# Side-chain replacements in a minibinder against a bacterial DUF4304 protein

The site on this bacterial DUF4304 domain-containing protein poses a mixed chemical problem. Aromatic and aliphatic side chains favor burial, yet they lie among arginines and backbone groups that need water or polar partners. A helical, 90-residue minibinder must accommodate both. All structures and binding effects here are computed, and none has been tested experimentally.

Target sequence: MSAKGRELIDSALVPTHVKRPPKKPRFNYIVGFETRWHGGFFYFVAKYASPGPHASSPFFAQPFARFAYQGDGRFRLAYMRHTGQWWEIRSGIDMNEALEIVRQGGLFSP

Starting binder: SYYKNVLKQAEGKDKKLLKKLLKLTDEVEELLDNGEPASKKKERYEKIIKEFYKVKKDIDNDQLKDIEKKLRKKAKEIYDLIEEQEKLNQ

Computed backbone of the complex, before any changes:
Amino acid sequence: MSAKGRELIDSALVPTHVKRPPKKPRFNYIVGFETRWHGGFFYFVAKYASPGPHASSPFFAQPFARFAYQGDGRFRLAYMRHTGQWWEIRSGIDMNEALEIVRQGGLFSP
Amino acid sequence: SYYKNVLKQAEGKDKKLLKKLLKLTDEVEELLDNGEPASKKKERYEKIIKEFYKVKKDIDNDQLKDIEKKLRKKAKEIYDLIEEQEKLNQ
């Protein structure tokens, strides 16, 4: 799980989202990605820079995809709604299908 | 939380445009929760997408252009979920 998650980060997420830092940034920007296990869930997490002069921290983390194992090599896949609630939008899918959905972005765009 | 952090960095016109984009995305997401007929949800979605393109015309920087594109794609995928659920209930 963690090895396949790192492969997705290195092969797709970093090349797509981590750009040269803007010289005069107008918005937070992505500087990296990590994976986390917590409470039986596996998360993809985006790391953002907060360059503003009054930012309370120079970086923050935002989980954007959550995997829950169902058994038999199958997963439930959730995105975070605007309310902060995780919403499961697929179930009974294998790991490669779930990883491809995250790769495609859209709901899972950091 | 995430969008609140992005808004804190935005100033002036950029902040106004970003607030509009976020509100439009939220409106599409709220269609998941309401009990209106599929035809009404489609009508609302089409109006929201027209508003995305109106906002897009006013964007003058690449970061906000990229954000608009990401949010519009997210809105489309939320609407696709709505259509999937309607077909399963036929």
């Amino acid at each position: 799980m963690s090895a396949k998650g790192r492969e997705l980060i290195d092969s797709a997420l970093v090349p797509t989202h981590v750009k040269r830092p803007p010289k005069k940034p107008r918005f937070n920007y992505i500087v990296g990605f990590e994976t986390r296990w917590h409470g039986g869930f596996f998360y993809f997490v985006a790391k953002y820079a907060s360059p503003g002069p009054h930012a309370s921290s120079p970086f923050f983390a935002q989980p954007f995809a959550r995997f829950a194992y169902q058994g038999d090599g199958r997963f439930r896949l959730a995105y975070m709604r605007h309310t902060g609630q995780w919403w499961e939008i697929r179930s009974g899918i294998d790991m490669n299908e779930a990883l491809e959905i995250v790769r495609q972005g859209g709901l899972f765009s950091p | 939380s995430y969008y609140k952090n992005v808004l804190k960095q935005a100033e002036g016109k950029d902040k106004k445009l970003l607030k509009k984009l976020l509100k439009l995305t939220d409106e599409v997401e709220e269609l998941l929760d309401n009990g209106e007929p599929a035809s009404k949800k489609k009508e609302r979605y089409e109006k929201i997408i027209k508003e995305f393109y109106k906002v897009k015309k006013d964007i003058d920087n690449d970061q906000l252009k990229d954000i608009e594109k990401k949010l519009r794609k997210k809105a489309k995928e939320i609407y696709d979920l709505i259509e999937e659920q309607e077909k399963l209930n036929q």

Each mutant is built from and compared with the incumbent, the best design so far.

## Glu29→Met

Binder Glu29, in helix 2, forms a salt bridge with target Arg81 and hydrogen bonds with target Tyr79 and His82. The model predicts impaired binding for Glu29→Met, so the starting design stays. Methionine only rests against Arg81, and the neighboring salt bridge from binder Asp33 disappears. Nonpolar contact probably cannot repay the lost polar network.

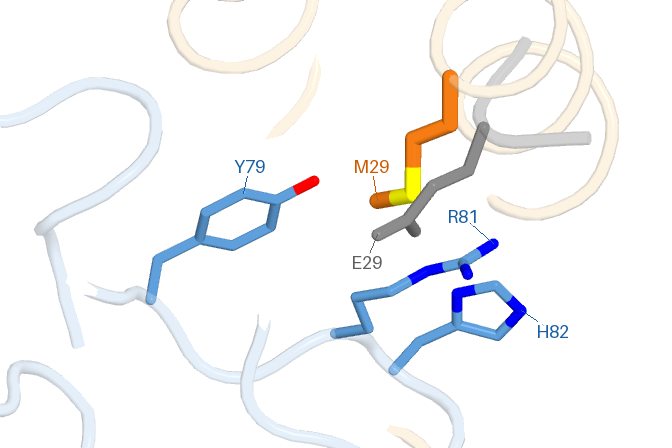
Glu29→Met beside target Tyr79, Arg81 and His82, with the old side chain gray, the new one orange and target residues blue. In every panel, a dashed line is a polar contact in that particular model; the description keeps to bonds found in a majority of the models.

## Glu30→Asp, Asp60→Ser, Gln63→His and Leu81→His

Binder Glu30 grazes target His82, and loop residue Asp60 pairs with target Arg26. In helix 4, Gln63 contacts target Phe27 and the Arg26 backbone, while Leu81 meets target Ile89 and Leu107. This set underperforms the incumbent in prediction and is dropped. The binder shifts, Asp30 and Ser60 hold no steady contact, His63 keeps only Phe27, and His81 engages only Ile89. Weaker anchoring at Arg26 may contribute.

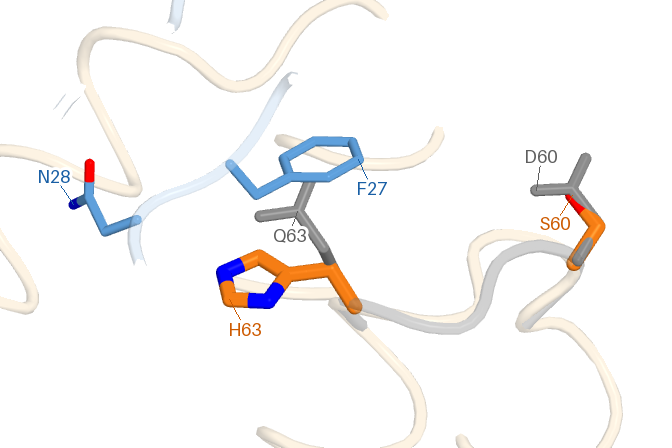
Gln63→His and Asp60→Ser with target Phe27 and Asn28, the old binder overlaid on the new pose.

## Glu29→Leu, Asp33→Asn, Lys74→His and Glu84→Arg

Binder Glu29 and Asp33 pair with target Arg81. In helix 4, Lys74 lies against target Tyr79, Gly106 and Leu107, and Glu84 pairs with target Arg90. Introducing these replacements decreases predicted affinity, and none is kept. Leu29 touches target Arg81, His82 and Trp87, Asn33 disengages, His74 retains only Leu107, and Arg84 puts like charge near Arg90. Poorer charge complementarity is a plausible cause.

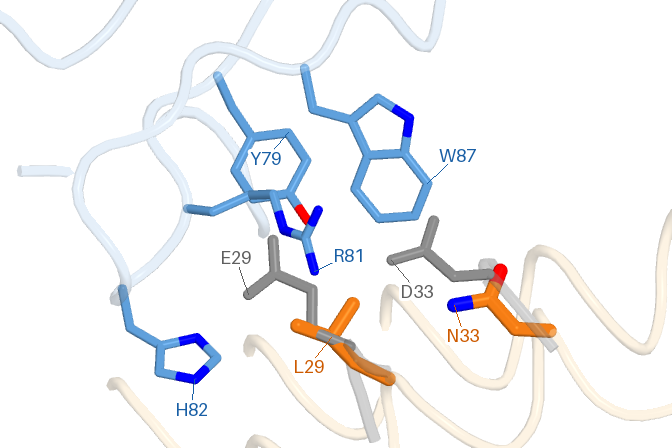
Glu29→Leu and Asp33→Asn with target Tyr79, Arg81, His82 and Trp87.

## Lys74→Pro and Ile78→Leu

Binder Lys74 and Ile78, a helical turn apart, both touch target Leu107. The pair merits a look because it impairs modeled binding, leaving the incumbent in place. Both new residues still reach Leu107, but binder positions 74 and 29 no longer pack against target Tyr79. Proline may also strain helix 4, although its effect is not isolated.

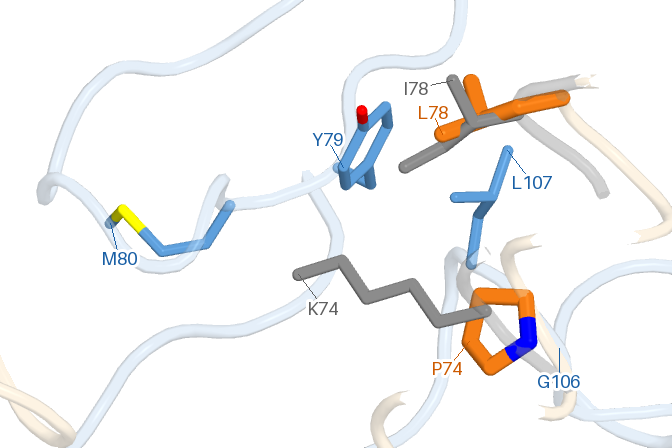
Lys74→Pro and Ile78→Leu with target Tyr79, Met80, Gly106 and Leu107.

## Leu64→Met

Binder Leu64, in helix 4, sits against target Phe27. Placed in the incumbent, Leu64→Met seems unfavorable to predicted binding and is discarded. Methionine keeps the ring contact, while binder Lys70 loses its hydrogen bond to the target Pro110 backbone. The more flexible side chain may fit less firmly.

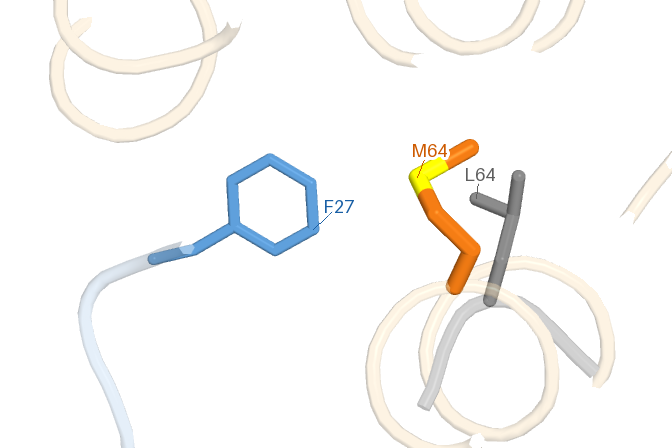
Leu64→Met with target Phe27.

## Lys74→Tyr

Binder Lys74 spans target Tyr79, Gly106 and Leu107. After Lys74→Tyr, computed affinity is lower, so lysine stays. Tyrosine keeps Tyr79 and Leu107 but loses Gly106, and binder Glu29 gives up some contacts with target Tyr79 and Arg81. A rigid ring may suit this space less well than a slender, flexible chain.

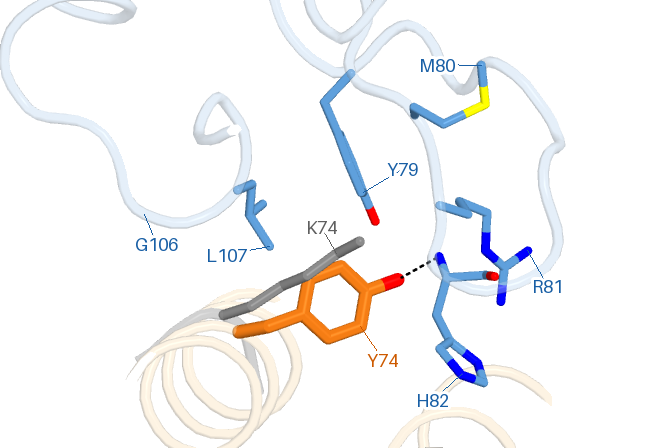
Lys74→Tyr with target Tyr79, Met80, Arg81, His82, Gly106 and Leu107.

## Val6→Leu and Gln9→Ile

In binder helix 1, Val6 touches target Phe27, and Gln9 hydrogen-bonds to the target Gly52 backbone. Modeling indicates impaired binding, and the mutant is set aside. Leu6 reaches target Phe27 and Asn28, while Ile9 meets target Phe27 and Pro51. The added packing may not offset the lost hydrogen bond and reduced contacts at binder Glu29.

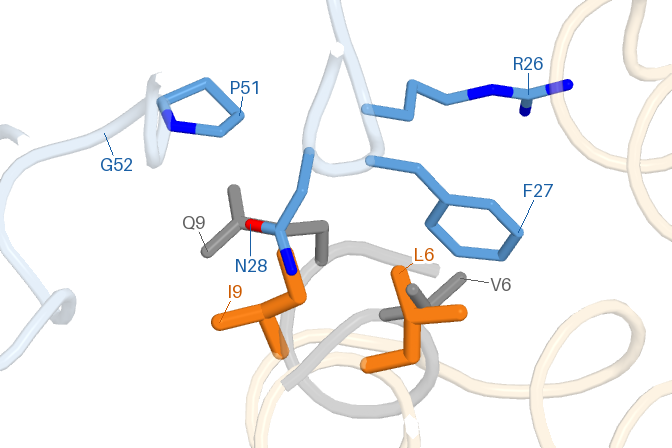
Gln9→Ile and Val6→Leu with target Arg26, Phe27, Asn28, Pro51 and Gly52.

## Gln63→Phe and Ile78→Tyr

Binder Gln63 contacts target Phe27 and hydrogen-bonds to the target Arg26 backbone, while Ile78 touches target Leu107. This set falls far below the incumbent in prediction and is rejected. No reliable bound arrangement emerges, so new contacts cannot be assigned. Crowding by the rings and loss of the glutamine amide are possible causes.

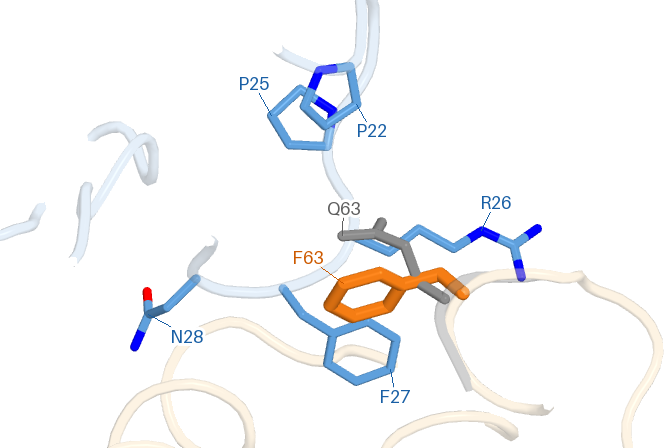
Gln63→Phe overlaid on the earlier pose, with target Pro22, Pro25, Arg26, Phe27 and Asn28.

## Asn5→Arg and Val28→Ala

Binder Asn5, in helix 1, leans on target Phe60, whereas Val28, in helix 2, has no lasting target contact. Introducing both replacements increases predicted affinity, and this mutant becomes the incumbent. Arg5 still meets Phe60, and Ala28 remains out of contact. Binder Tyr3 and Leu22 gain target His82 and Gln9 bonds to the target Asn28 backbone, although Asp26 and Glu29 lose some contacts. Arginine may cover the aromatic ring better, but neither replacement can be credited alone.

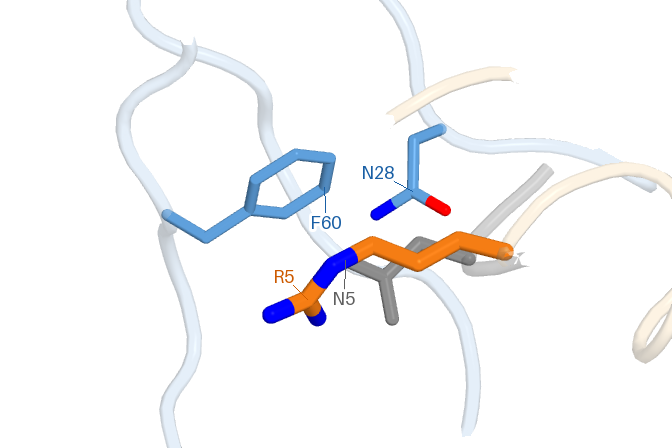
Asn5→Arg with target Asn28 and Phe60.

## Tyr2→Gln

Binder Tyr2, in helix 1, touches target Asn28 and Tyr48 and hydrogen-bonds to the Asn28 backbone, while its own backbone bonds to target Gln62. Tyr2→Gln deserves attention because it improves modeled binding, and it is carried forward. Glutamine keeps Tyr48 and Gln62, exchanging Asn28 for target Phe60. Its slimmer shape may fit these aromatics better.

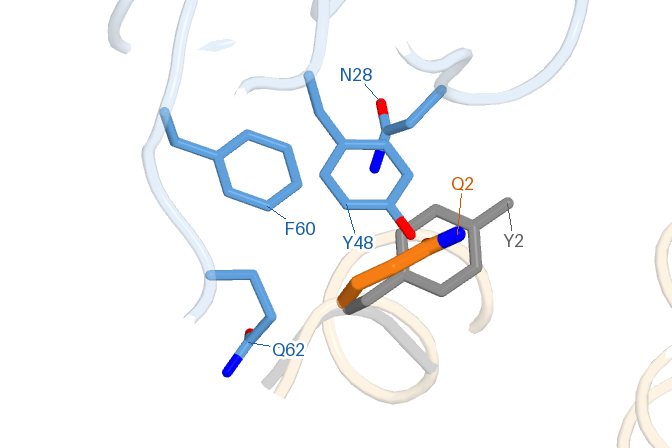
Tyr2→Gln with target Asn28, Tyr48, Phe60 and Gln62.

## Lys4→Gln

Binder Lys4, in helix 1, touches target Thr83 and hydrogen-bonds to its backbone. Lys4→Gln seems roughly inconsequential for predicted binding, and the incumbent stands. Glutamine bonds to the target His82 backbone instead, which suggests an even trade.

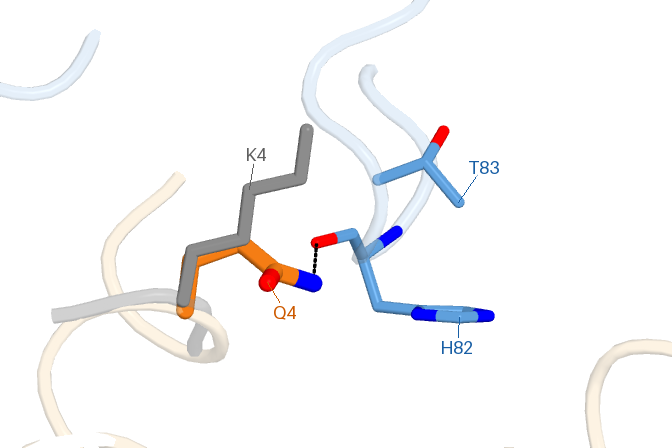
Lys4→Gln with target His82 and Thr83.

## Gln2→Leu, Tyr3→Asn, Leu22→Ile and Asp26→Ala

Binder Gln2 contacts target Tyr48, Phe60 and Gln62. Binder Tyr3, Leu22 and Asp26 surround target His82, with Asp26 also pairing with target Arg81. After these replacements, computed affinity is far lower, and none is retained. The model cannot place the binder with confidence. Disrupting the His82 surroundings while removing a salt bridge could be responsible.

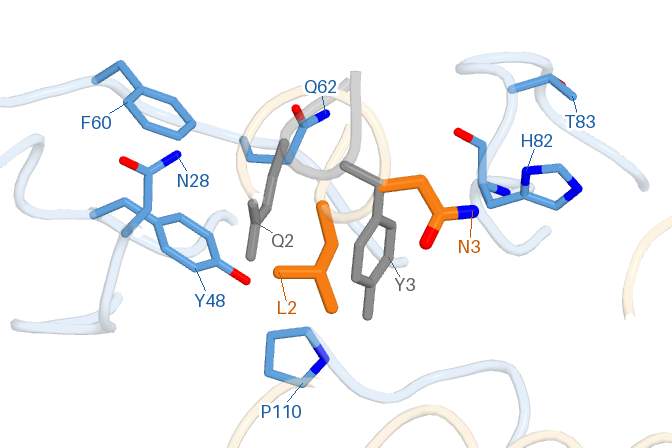
Gln2→Leu and Tyr3→Asn overlaid on the earlier pose, with target Asn28, Tyr48, Phe60, Gln62 and His82.

## Lys4→Gln, Glu27→Lys, Glu77→Ser and Leu88→Ala

Binder Lys4 contacts target Thr83, and Glu77, in helix 4, lies on target Gly106 and Leu107. Binder Glu27 and Leu88 have no steady target partner. The model predicts improved binding, making this mutant the incumbent. Ser77 keeps the same neighbors, Gln4 only brushes target His82 and Thr83, and Lys27 and Ala88 stay unengaged. Binder Lys74 gains a hydrogen bond to target Ser109, Gln63 bonds to the target Asn28 backbone, and Asp60 again pairs with target Arg26. A small residue at 77 may let helix 4 settle closer, although only Lys4→Gln is tested alone, with little effect.

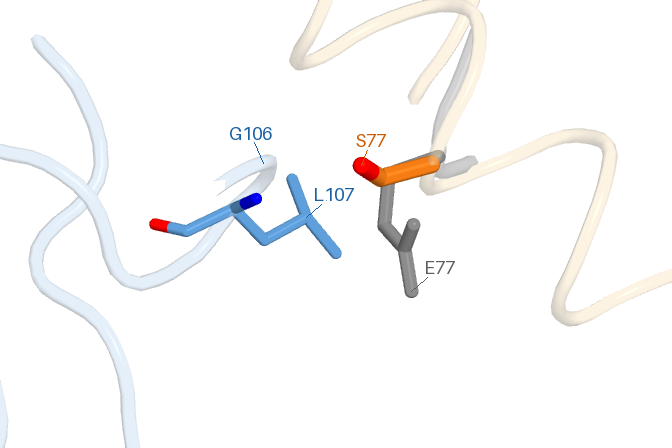
Glu77→Ser with target Gly106 and Leu107.

## Gln4→Tyr and Ser77→Leu

Binder Gln4 skims target His82 and Thr83, while Ser77 sits on target Gly106 and Leu107. This pair is instructive because it greatly impairs modeled binding, and it is dropped. Tyr4 rests on Thr83 and Leu77 keeps serine's partners, but binder Lys74 loses its hydrogen bonds to target Leu107 and Ser109. Bulk at 77 may hold the helix off this loop, though tyrosine could also contribute.

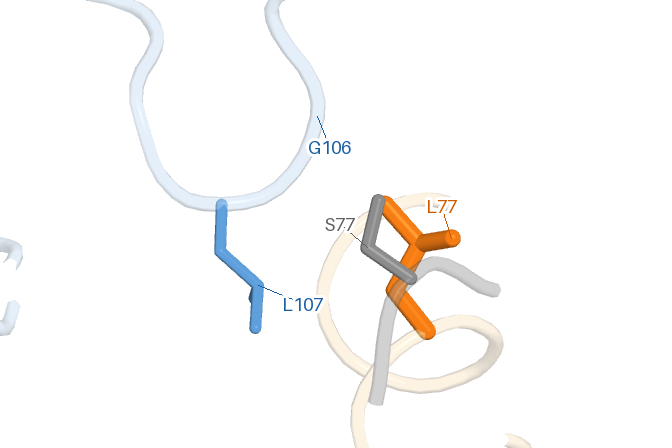
Ser77→Leu with target Gly106 and Leu107.

## Arg5→Val, Gln9→Leu, Asp26→Thr and Asp60→Tyr

Binder Arg5 touches target Phe60, and Gln9 engages target Phe27 and Asn28. Binder Asp26 and Asp60 pair with target Arg81 and Arg26, respectively. Introducing this set sharply decreases predicted affinity, so the incumbent remains. The binder moves, none of the new residues holds a steady contact, and binder Gln2 leaves its aromatic partners. Removing widely separated polar anchors together probably undoes the fit.

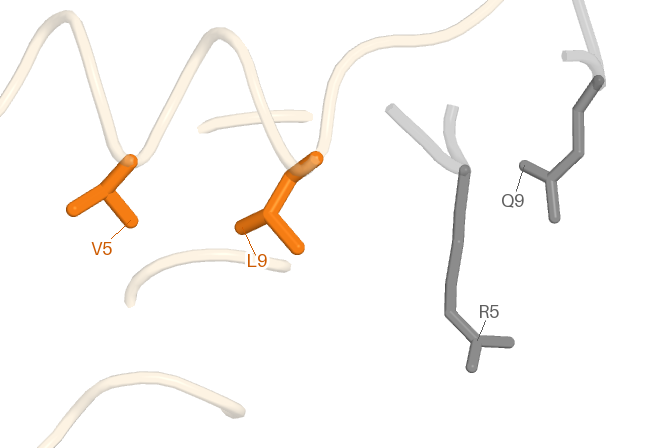
Gln9→Leu and Arg5→Val, with the old binder overlaid on the new pose and no target residue near enough to draw.

## Leu32→Phe and Glu84→Asp

Binder Leu32, in helix 2, just reaches target Trp87, and Glu84 pairs with target Arg90. The pair is notable for leaving predicted binding about the same, and it is not adopted. Phe32 lies against target Trp87 and Ile89, and binder Ile78 gains Trp87, but the shorter Asp84 loses the salt bridge. The gains and the loss may cancel.

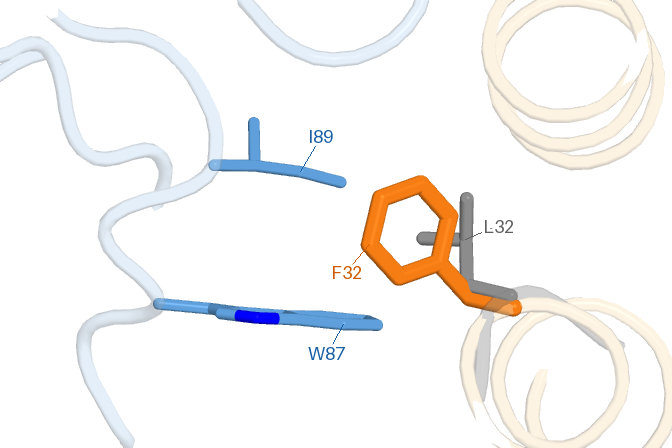
Leu32→Phe with target Trp87 and Ile89.

## The resulting design

The best design carries Tyr2→Gln, Lys4→Gln, Asn5→Arg, Glu27→Lys, Val28→Ala, Glu77→Ser and Leu88→Ala. Its predicted binding is far better than that of the starting design, and its interface is modeled with confidence.

Final binder: SQYQRVLKQAEGKDKKLLKKLLKLTDKAEELLDNGEPASKKKERYEKIIKEFYKVKKDIDNDQLKDIEKKLRKKAKSIYDLIEEQEKANQ

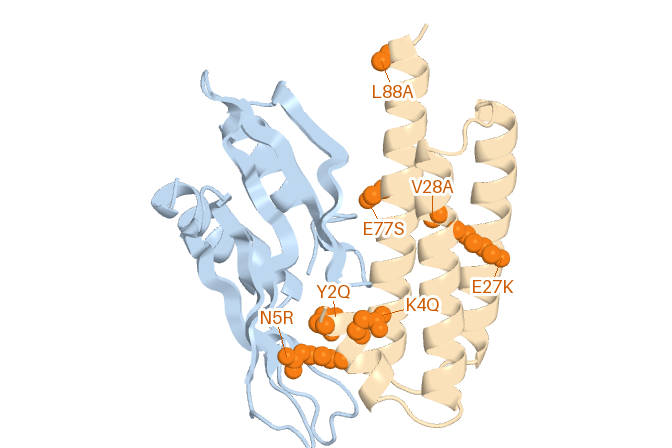
The final complex, with the target pale blue, the binder pale orange and side chains that differ from the start as orange spheres.

## What this target wants from a binder

The predictions favor acidic binder residues facing the target's arginines: Asp26 and Glu29 at Arg81, and Asp14 and Asp60 at Arg26. The case is clearest for Glu29, whereas the bridge from binder Glu84 to target Arg90 may be exchangeable for packing elsewhere.

They also favor covering the target's rings while keeping polar partners for its backbone. Binder Gln2 and Arg5 lay long polar side chains on the target Tyr48 and Phe60 patch, and binder Tyr3, Leu22 and Thr25 surround target His82. Binder Val6, Gln9 and Gln63 cover target Phe27, with the glutamines bonding to nearby backbone. At the target loop from Gly106 to Ser109, the favored binder combination is flexible Lys74, small Ser77 and aliphatic Ile78.

The predictions disfavor methionine at binder positions 29 and 64 and tyrosine at 74. With less certainty, because the evidence comes from combined replacements, they also disfavor nonpolar residues at 9 or 63, bulk at 77, proline in helix 4, positive charge facing target Arg90, and removing several polar anchors at once.